Mutating a Minibinder Against a Chryseobacterium DUF6705 Protein

The target is a DUF6705 domain-containing protein from Chryseobacterium, possibly a single domain of it: MKINIIIFLLIGSVFCKAQQEYPINTMPFNLPPNSYIKDFNNELNPYIGTWLSEYNGQQITLYINKVINKNFSYKDKIYFKDAIIVKYIIKNNLGNILQSTIENNDDKRNFISHTVINTASNQLGLYYTGADCGIGWGSIEIKKLNSTQISWSYYPNSTTLNNITCPNVVDTKIYLPETENLVFTKQ

The starting design is a 63-residue helical minibinder: MDEISEIIKRQMEFFKKRLVKNEKSKKVLEEGEKEAKKLEDNGITLDELITFFQILEQRLYQV

Here is the predicted structure of the unmutated complex.
């Protein structure tokens, strides 16, 4: 009876195949299904934190977090990757909230993930998936300037609104700073 | 109001300006531009295009 329990545990261990792990900048194209692109050296960690800047009389706060082993897909292939998730709050000069994503879940239209990290140049590339109806979808570049500052560059794409996929009137204003090298300070 | 072709053009200009640093990255971008045109001709969705851009950006950084 005890031998049968041990055999069941060993069989379970064999069927619990460990994910094959790859360095953080590995491309997912030719990896086995369910591969894990892992931040072995914590290269994402310097970007984690709460970051503040002011732009055109508005206060912008970024909440940058690392998500471990986040599920991704491309052309029906599933893979996993350590990723940066960015949420934000934008306030006017009276402290009123103009736009906020802090209550969105990680899979909604947010900064879902970084695209690449270049540790030699202290750069992190991200895609912003946009606000309602994809408004402001585009590329973001973050540079680590020092222990307390990052720079922000944002390149929004135009968005075509479709009354089937976006049936309601939405705010089409882009609130995130469309700037190059805007400095944010760690709080 | 954006067509897929305009989105591709703007994104490739961003990659060229920011990420093309040497002959290897220049070649990667040129191959990416050809791939993007093929995807556009075959009716790529916006979500698939965003994923393609993420992958192309990763290639550009690695060279």
């Amino acid at each position: 009876m005890k031998i049968n329990i041990i055999i069941f545990l060993l069989i379970g261990s064999v069927f619990c195949k460990a994910q094959q792990e790859y360095p953080i900048n590995t491309m997912p194209f030719n990896l086995p299904p369910n591969s894990y692109i892992k931040d072995f050296n914590n290269e994402l960690n310097p970007y984690i934190g709460t970051w503040l800047s002011e732009y055109n009389g508005q206060q912008i706060t970024l909440y940058i977090n690392k998500v471990i082993n986040k599920n991704f897909s491309y052309k029906d292939k599933i893979y996993f990757k350590d990723a940066i998730i960015v949420k934000y709050i934008i306030k006017n000069n009276l402290g009123n909230i103009l736009q906020s994503t802090i209550e969105n879940n990680d899979d909604k239209r947010n900064f879902i993930s970084h695209t690449v990290i270049n540790t030699a140049s202290n750069q992190l590339g991200l895609y912003y998936t946009g606000a309602d109806c994809g408004i402001g979808w585009g590329s973001i570049e973050i540079k680590k300037l020092n222990s307390t500052q990052i720079s922000w560059s944002y390149y929004p794409n135009s968005t075509t609104l479709n009354n089937i996929t976006c049936p309601n009137v939405v705010d089409t204003k882009i609130y995130l700073p469309e700037t190059e090298n805007l400095v944010f300070t760690k709080q | 109001m954006d067509e897929i072709s305009e989105i591709i053009k703007r994104q490739m200009e961003f990659f060229k300006k920011r990420l093309v640093k040497n002959e290897k990255s220049k070649k990667v971008l040129e191959e990416g531009e050809k791939e993007a045109k093929k995807l556009e001709d075959n009716g790529i969705t916006l979500d698939e295009l965003i994923t393609f851009f993420q992958i192309l950006e990763q290639r550009l950084y690695q060279v």

The site lies on a set of target strands and their adjoining loops. It includes aromatic residues (Y74, Y127, W137, Y155), charged residues (K75, E141, E180) and a polar stretch from N157 to T160. All structures and binding outcomes here are computed by a prediction model, not measured. Each round mutates the best design so far, called the template. The first template is the starting design, which the model cannot place reliably on the target.

1. Following I50→F, the target is predicted to be bound better than by the template. The binder now settles into a defined position, with F50, in helix 3, lying against target T129 and W137. A broad aromatic ring plausibly covers this surface better than branched isoleucine does, giving the helix an anchor. The mutation is carried forward.

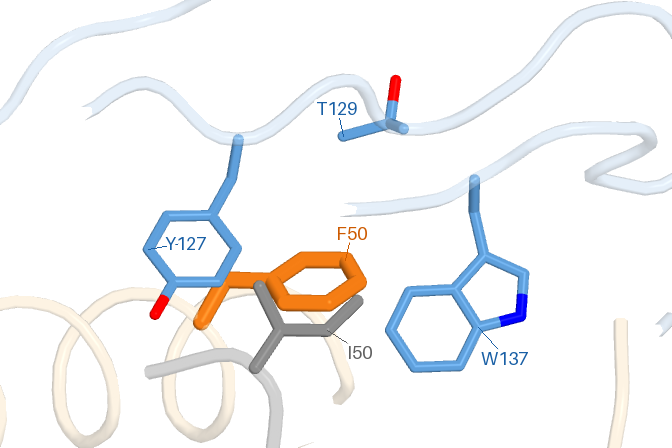
I50→F near target Y127, T129 and W137, with the old side chain in gray, the new one in orange and target residues in blue. Each close-up shows one of several predicted models, with close polar atoms joined by dashes; the description keeps to bonds found in a majority of the models.

2. The predicted outcome of Q11→M is a complex about as stable as before. In helix 1, Q11 hydrogen-bonds to target Y127 and S139 and rests against Y127. Methionine gives up those bonds but touches both Y127 and W137, while binder F52 loses contact with target Y74. Nonpolar packing by a side chain of similar length seems to offset the losses. The template keeps Q11.

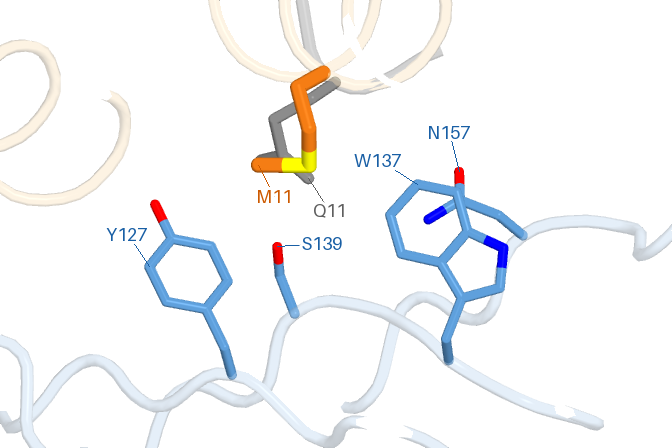
Q11→M with target Y127, W137, S139 and N157.

3. With R10→T, binding to the target rises, according to the model. R10, in helix 1, lies along target W137, N157 and S158 and hydrogen-bonds to the S158 backbone. Threonine retains only the W137 and N157 contacts, so the local changes do not explain the gain. It may come from helix 3, where binder Q54 now bonds to the backbone of target T115 and meets V116, although binder E57 also nears the like-charged target E141. T10 enters the template.

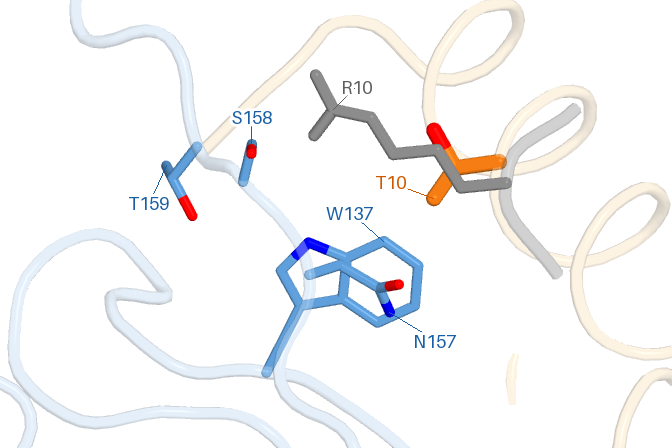
R10→T with target W137, N157, S158 and T159.

4. In this model, E35→R appears to leave the binder far worse at binding the target. E35, in helix 2, forms a salt bridge with target K75, and with arginine in its place no reliable binding arrangement is found. Reversing the charge probably turns an attraction into a repulsion. E35 stays.

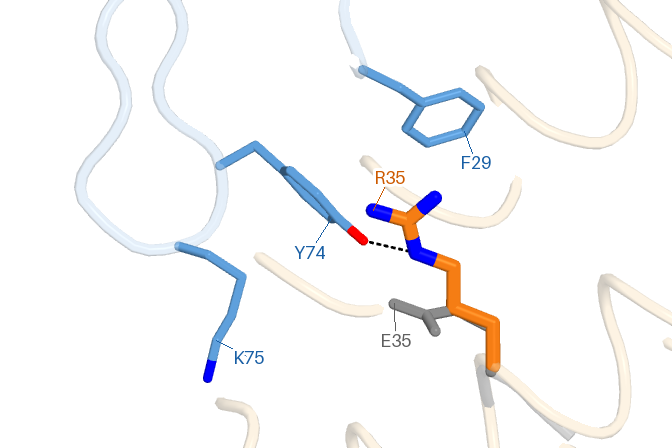
E35→R with target F29, Y74 and K75.

5. One would expect the R18→Q variant to bind the target more weakly than the template does. From helix 1, R18 forms salt bridges with target E141 and E180, and it both hydrogen-bonds to and lies against Y155. Glutamine makes no lasting contact with the target. Shorter and uncharged, it presumably cannot replace a guanidinium group that engages acids and an aromatic ring together. R18 is retained.

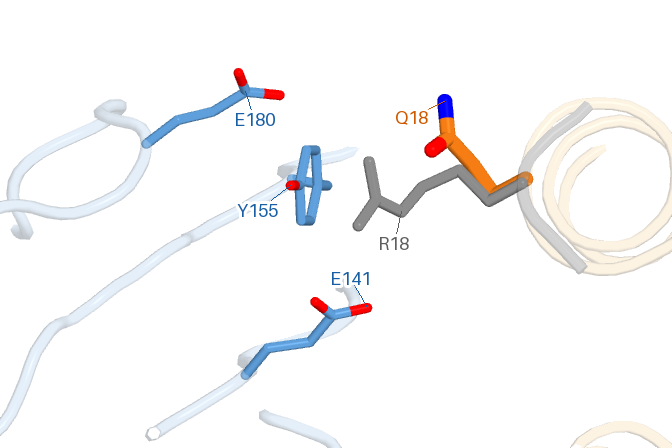
R18→Q with target E141, Y155 and E180.

6. Relative to the template, I7→P makes the design a poorer predicted binder. Both side chains touch target W137 from helix 1, and in the variant binder F53 reaches it too. The losses lie at the binder's N-terminus: M1 gives up its backbone hydrogen bond with target C133 and its contact with W137, and D2 lets go of the T160 backbone. Proline lacks an amide hydrogen and restricts the main chain, so it may distort the start of the helix and displace these residues. The mutation is dropped.

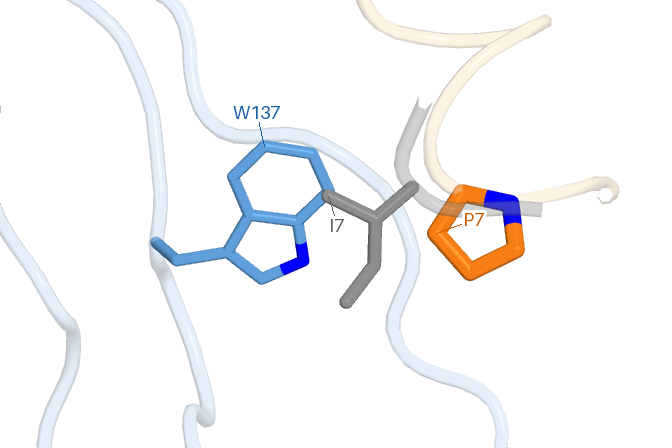
I7→P with target W137.

7. Following D2→N/T10→Q, the target is expected to be bound better than by the template. In the binder's N-terminal loop, N2 keeps aspartate's hydrogen bond to the target T160 backbone, adds one to the S158 backbone and touches T159. Q10 preserves threonine's contacts with target W137 and N157 and extends to S158, bonding to both its backbone and its side chain. Amides can donate and accept hydrogen bonds, which suits this polar loop, but neither mutation can be credited alone. Both are carried forward.

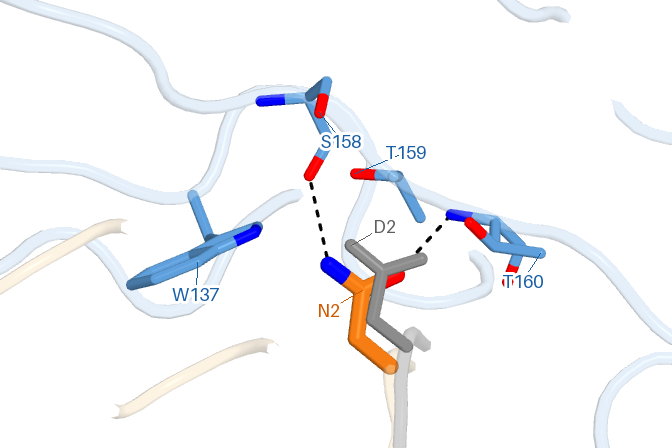
D2→N with target W137, S158, T159 and T160.

8. The computed outcome of E48→R/R59→I is a destabilized complex. Both positions are in helix 3. E48 sits near the like-charged target D76, whereas R48 hydrogen-bonds to target S73. I59 keeps arginine's contact with target M27 and adds F29. These changes look favorable on paper, so the contacts do not account for the decline. The template is unchanged.

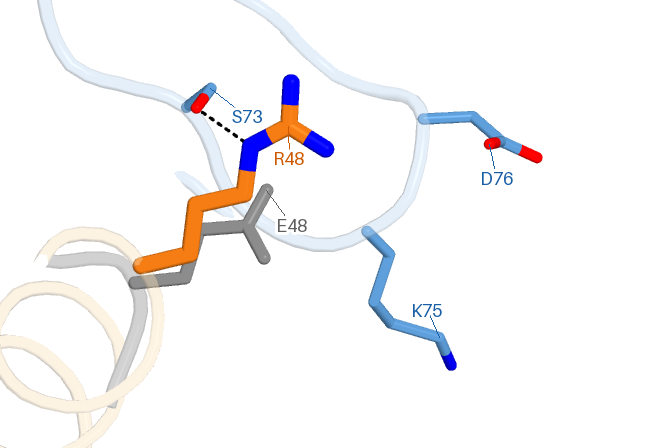
E48→R with target S73, K75 and D76.

9. With N2→S, modelled binding holds about steady. Serine still hydrogen-bonds to the target T160 backbone but loses asparagine's contacts with S158 and T159, and binder Q10 loses its bond to the S158 side chain. Those extra contacts seem to matter little, and a small polar residue that reaches T160 appears sufficient here. The template keeps N2.

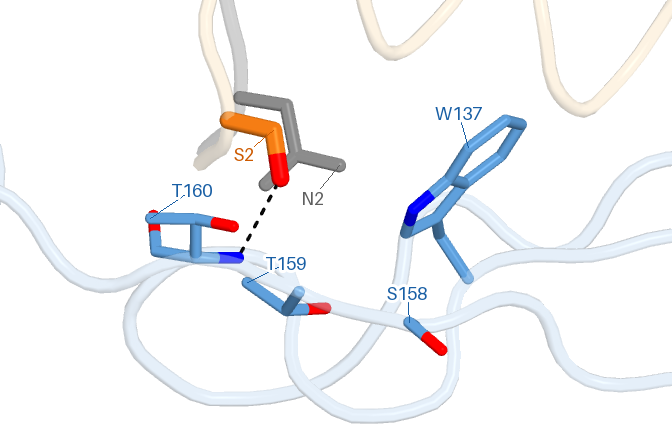
N2→S with target W137, S158, T159 and T160.

10. In this model, E48→R on its own appears to leave the binder far worse at binding the target. The binder adopts a different pose, in which R48 pairs with target E141, whereas E48 lay near D76. The new salt bridge therefore belongs to another arrangement and adds nothing to the existing interface. The result suggests that R48 also contributed to the decline in round 8, though why that loss is smaller with I59 present is unclear. E48 stays.

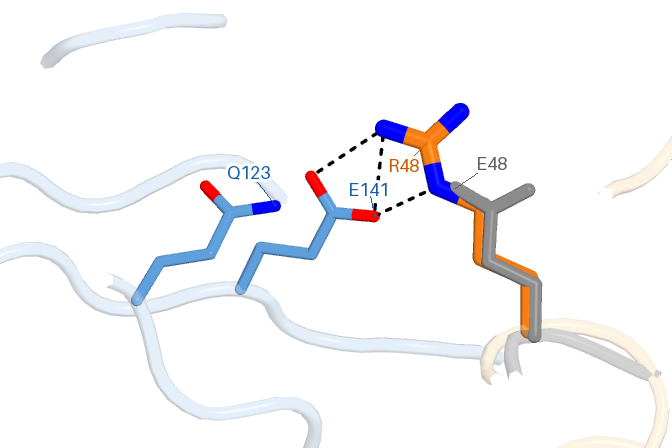
E48→R with target Q123 and E141, the old binder laid onto the new pose.

11. One would expect the R18→Y/E35→T variant to bind far more weakly than the template. The model finds no dependable placement for it. Neutral residues replace both binder R18, the partner of target E141, E180 and Y155, and binder E35, the partner of target K75. The loss of charge pairing fits rounds 4 and 5, but each mutation's share is unknown. Neither is kept.

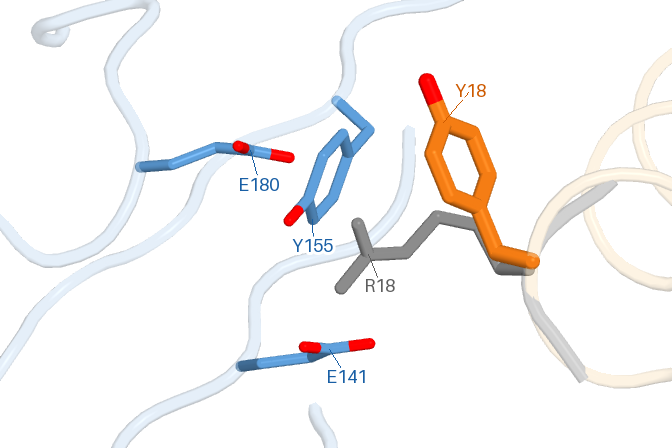
R18→Y with target E141, Y155 and E180, the variant laid onto the earlier design's pose.

12. Relative to the template, Q11→K makes the design a poorer predicted binder. Q11 here hydrogen-bonds to target Y127, S139 and N157 and rests against Y127, while lysine retains only the bond to S139. Since methionine was tolerated, lost hydrogen bonds are unlikely to be the whole cause. Lysine probably also pays for placing a charge among neutral residues without making compensating nonpolar contacts. Q11 remains.

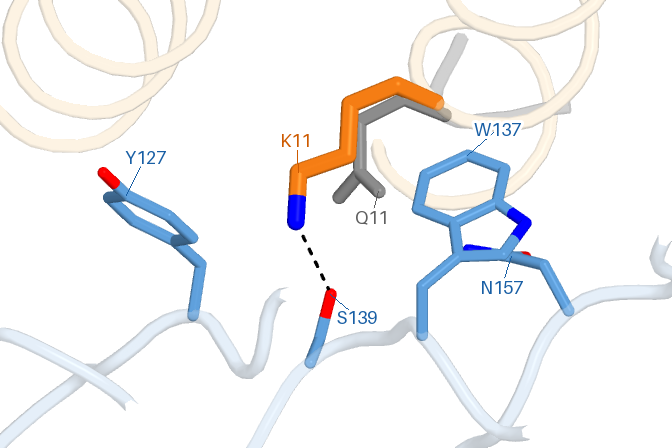
Q11→K with target Y127, W137, S139 and N157.

13. Following I7→M, the target is predicted to be bound better than by the template. Methionine lies against target W137, as isoleucine did, and the differences appear elsewhere. Binder M1 gains packing against target C133, binder E35 hydrogen-bonds to target Y74 and leans on K75, and binder E48 is no longer close to target D76. A flexible, helix-favoring side chain may let the binder seat more comfortably, in contrast to rigid proline. M7 joins the template.

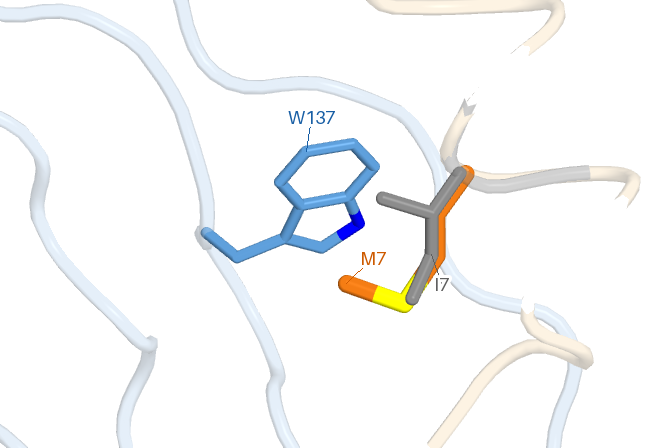
I7→M with target W137.

14. The predicted outcome of Q11→N is a greatly destabilized complex. In this template Q11 bonds to target S139 and N157, but asparagine, one methylene shorter, bonds to and touches Y127 instead. Farther away, binder E35 loses its salt bridge and packing with target K75, and binder F52 leaves target Y74. Binder Y61 gains a hydrogen bond to target E141, but binder E57 also approaches that acid. The shorter reach may shift the whole binder, which would explain why methionine was a better substitute than this close chemical relative. The mutation is discarded.

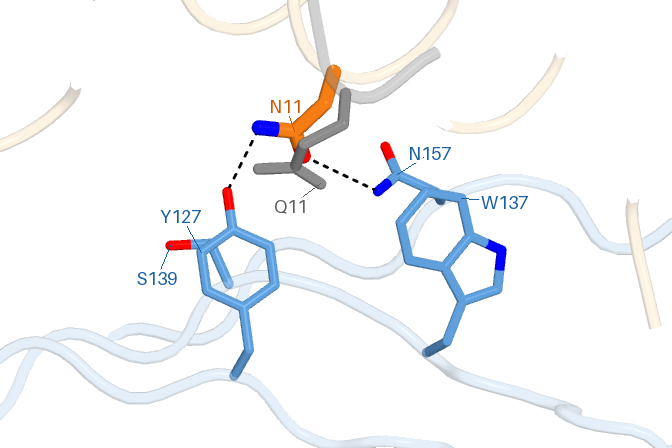
Q11→N with target Y127, W137, S139 and N157.

15. With E3→L/Q10→N, binding drops sharply, according to the model. Binder position 3, in the N-terminal loop, has no persistent target contact in either form. N10 still touches target W137 and N157 and bonds to the S158 backbone, but loses glutamine's other contacts with S158. Binder E6 engages target T160, while binder M1 loses its hold on target C133 and G134. That displacement may be the main cost, and either mutation could cause it; the short threonine served at position 10 earlier, so length alone is a doubtful explanation. Neither is carried forward.

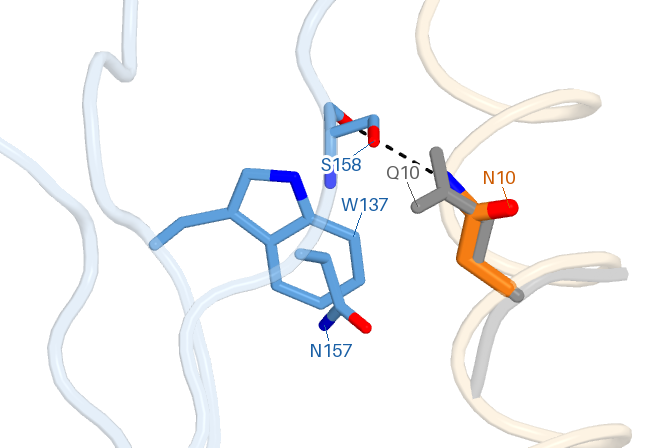
Q10→N with target W137, N157 and S158.

16. In this model, E35→K/F50→Q appears to leave the binder worse at binding the target. E35 engages target Y74 and K75, whereas K35 only grazes Y74. F50 nestles among target H114, Y127, T129 and W137, whereas Q50 meets only Y127. Binder M1 also loses contact with target G134, and binder E57 its hydrogen bond to target Y127. Losing the salt bridge and losing the aromatic ring are both plausible costs, and this round cannot separate them. The template stands.

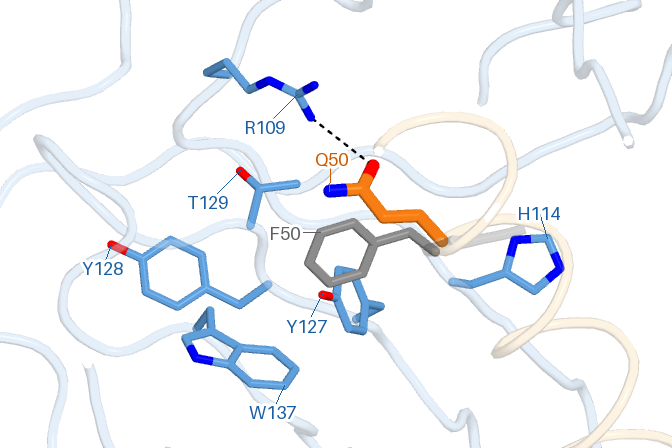
F50→Q with target R109, H114, Y127, Y128, T129 and W137.

The best design overall comes from round 13 and differs from the start by D2→N/I7→M/R10→Q/I50→F. It has a confidently modelled interface and is predicted to bind far better than the starting design.

Its sequence is: MNEISEMIKQQMEFFKKRLVKNEKSKKVLEEGEKEAKKLEDNGITLDELFTFFQILEQRLYQV

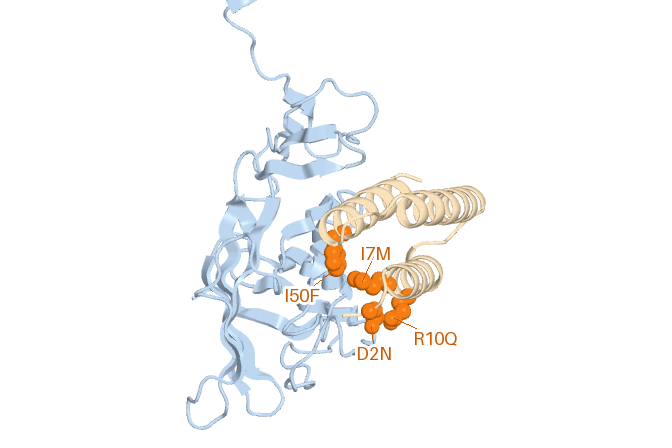
The whole final complex, with the target in pale blue, the binder in pale orange and the side chains that differ from the start as orange spheres.

Against this target, the predictions favor nonpolar packing around W137 and Y127, supported by matched charges. Binder position 50 does best with an aromatic ring and position 7 with a flexible nonpolar side chain. Position 18 favors arginine, facing target E141, E180 and Y155, and position 35 favors glutamate, facing target K75. Position 11 suits a long, neutral residue, either glutamine or methionine. Along the target's N157–T160 loop, neutral polar residues fare well: glutamine or threonine at binder position 10, and asparagine or serine at position 2.

Other modelled contacts are worth preserving, though they are not tested directly. Binder M1 holds target C133 and G134, and binder F14 meets target S139 and Y155. Helix 3, from T51 to Q62, covers target residues including M27, F29, Y74, V116 and Y127.

The predictions disfavor proline at binder position 7, lysine or asparagine at 11, loss of the positive charge at 18 and a positive charge at 35. They also disfavor arginine at 48, even though it removes a like-charge pairing with target D76.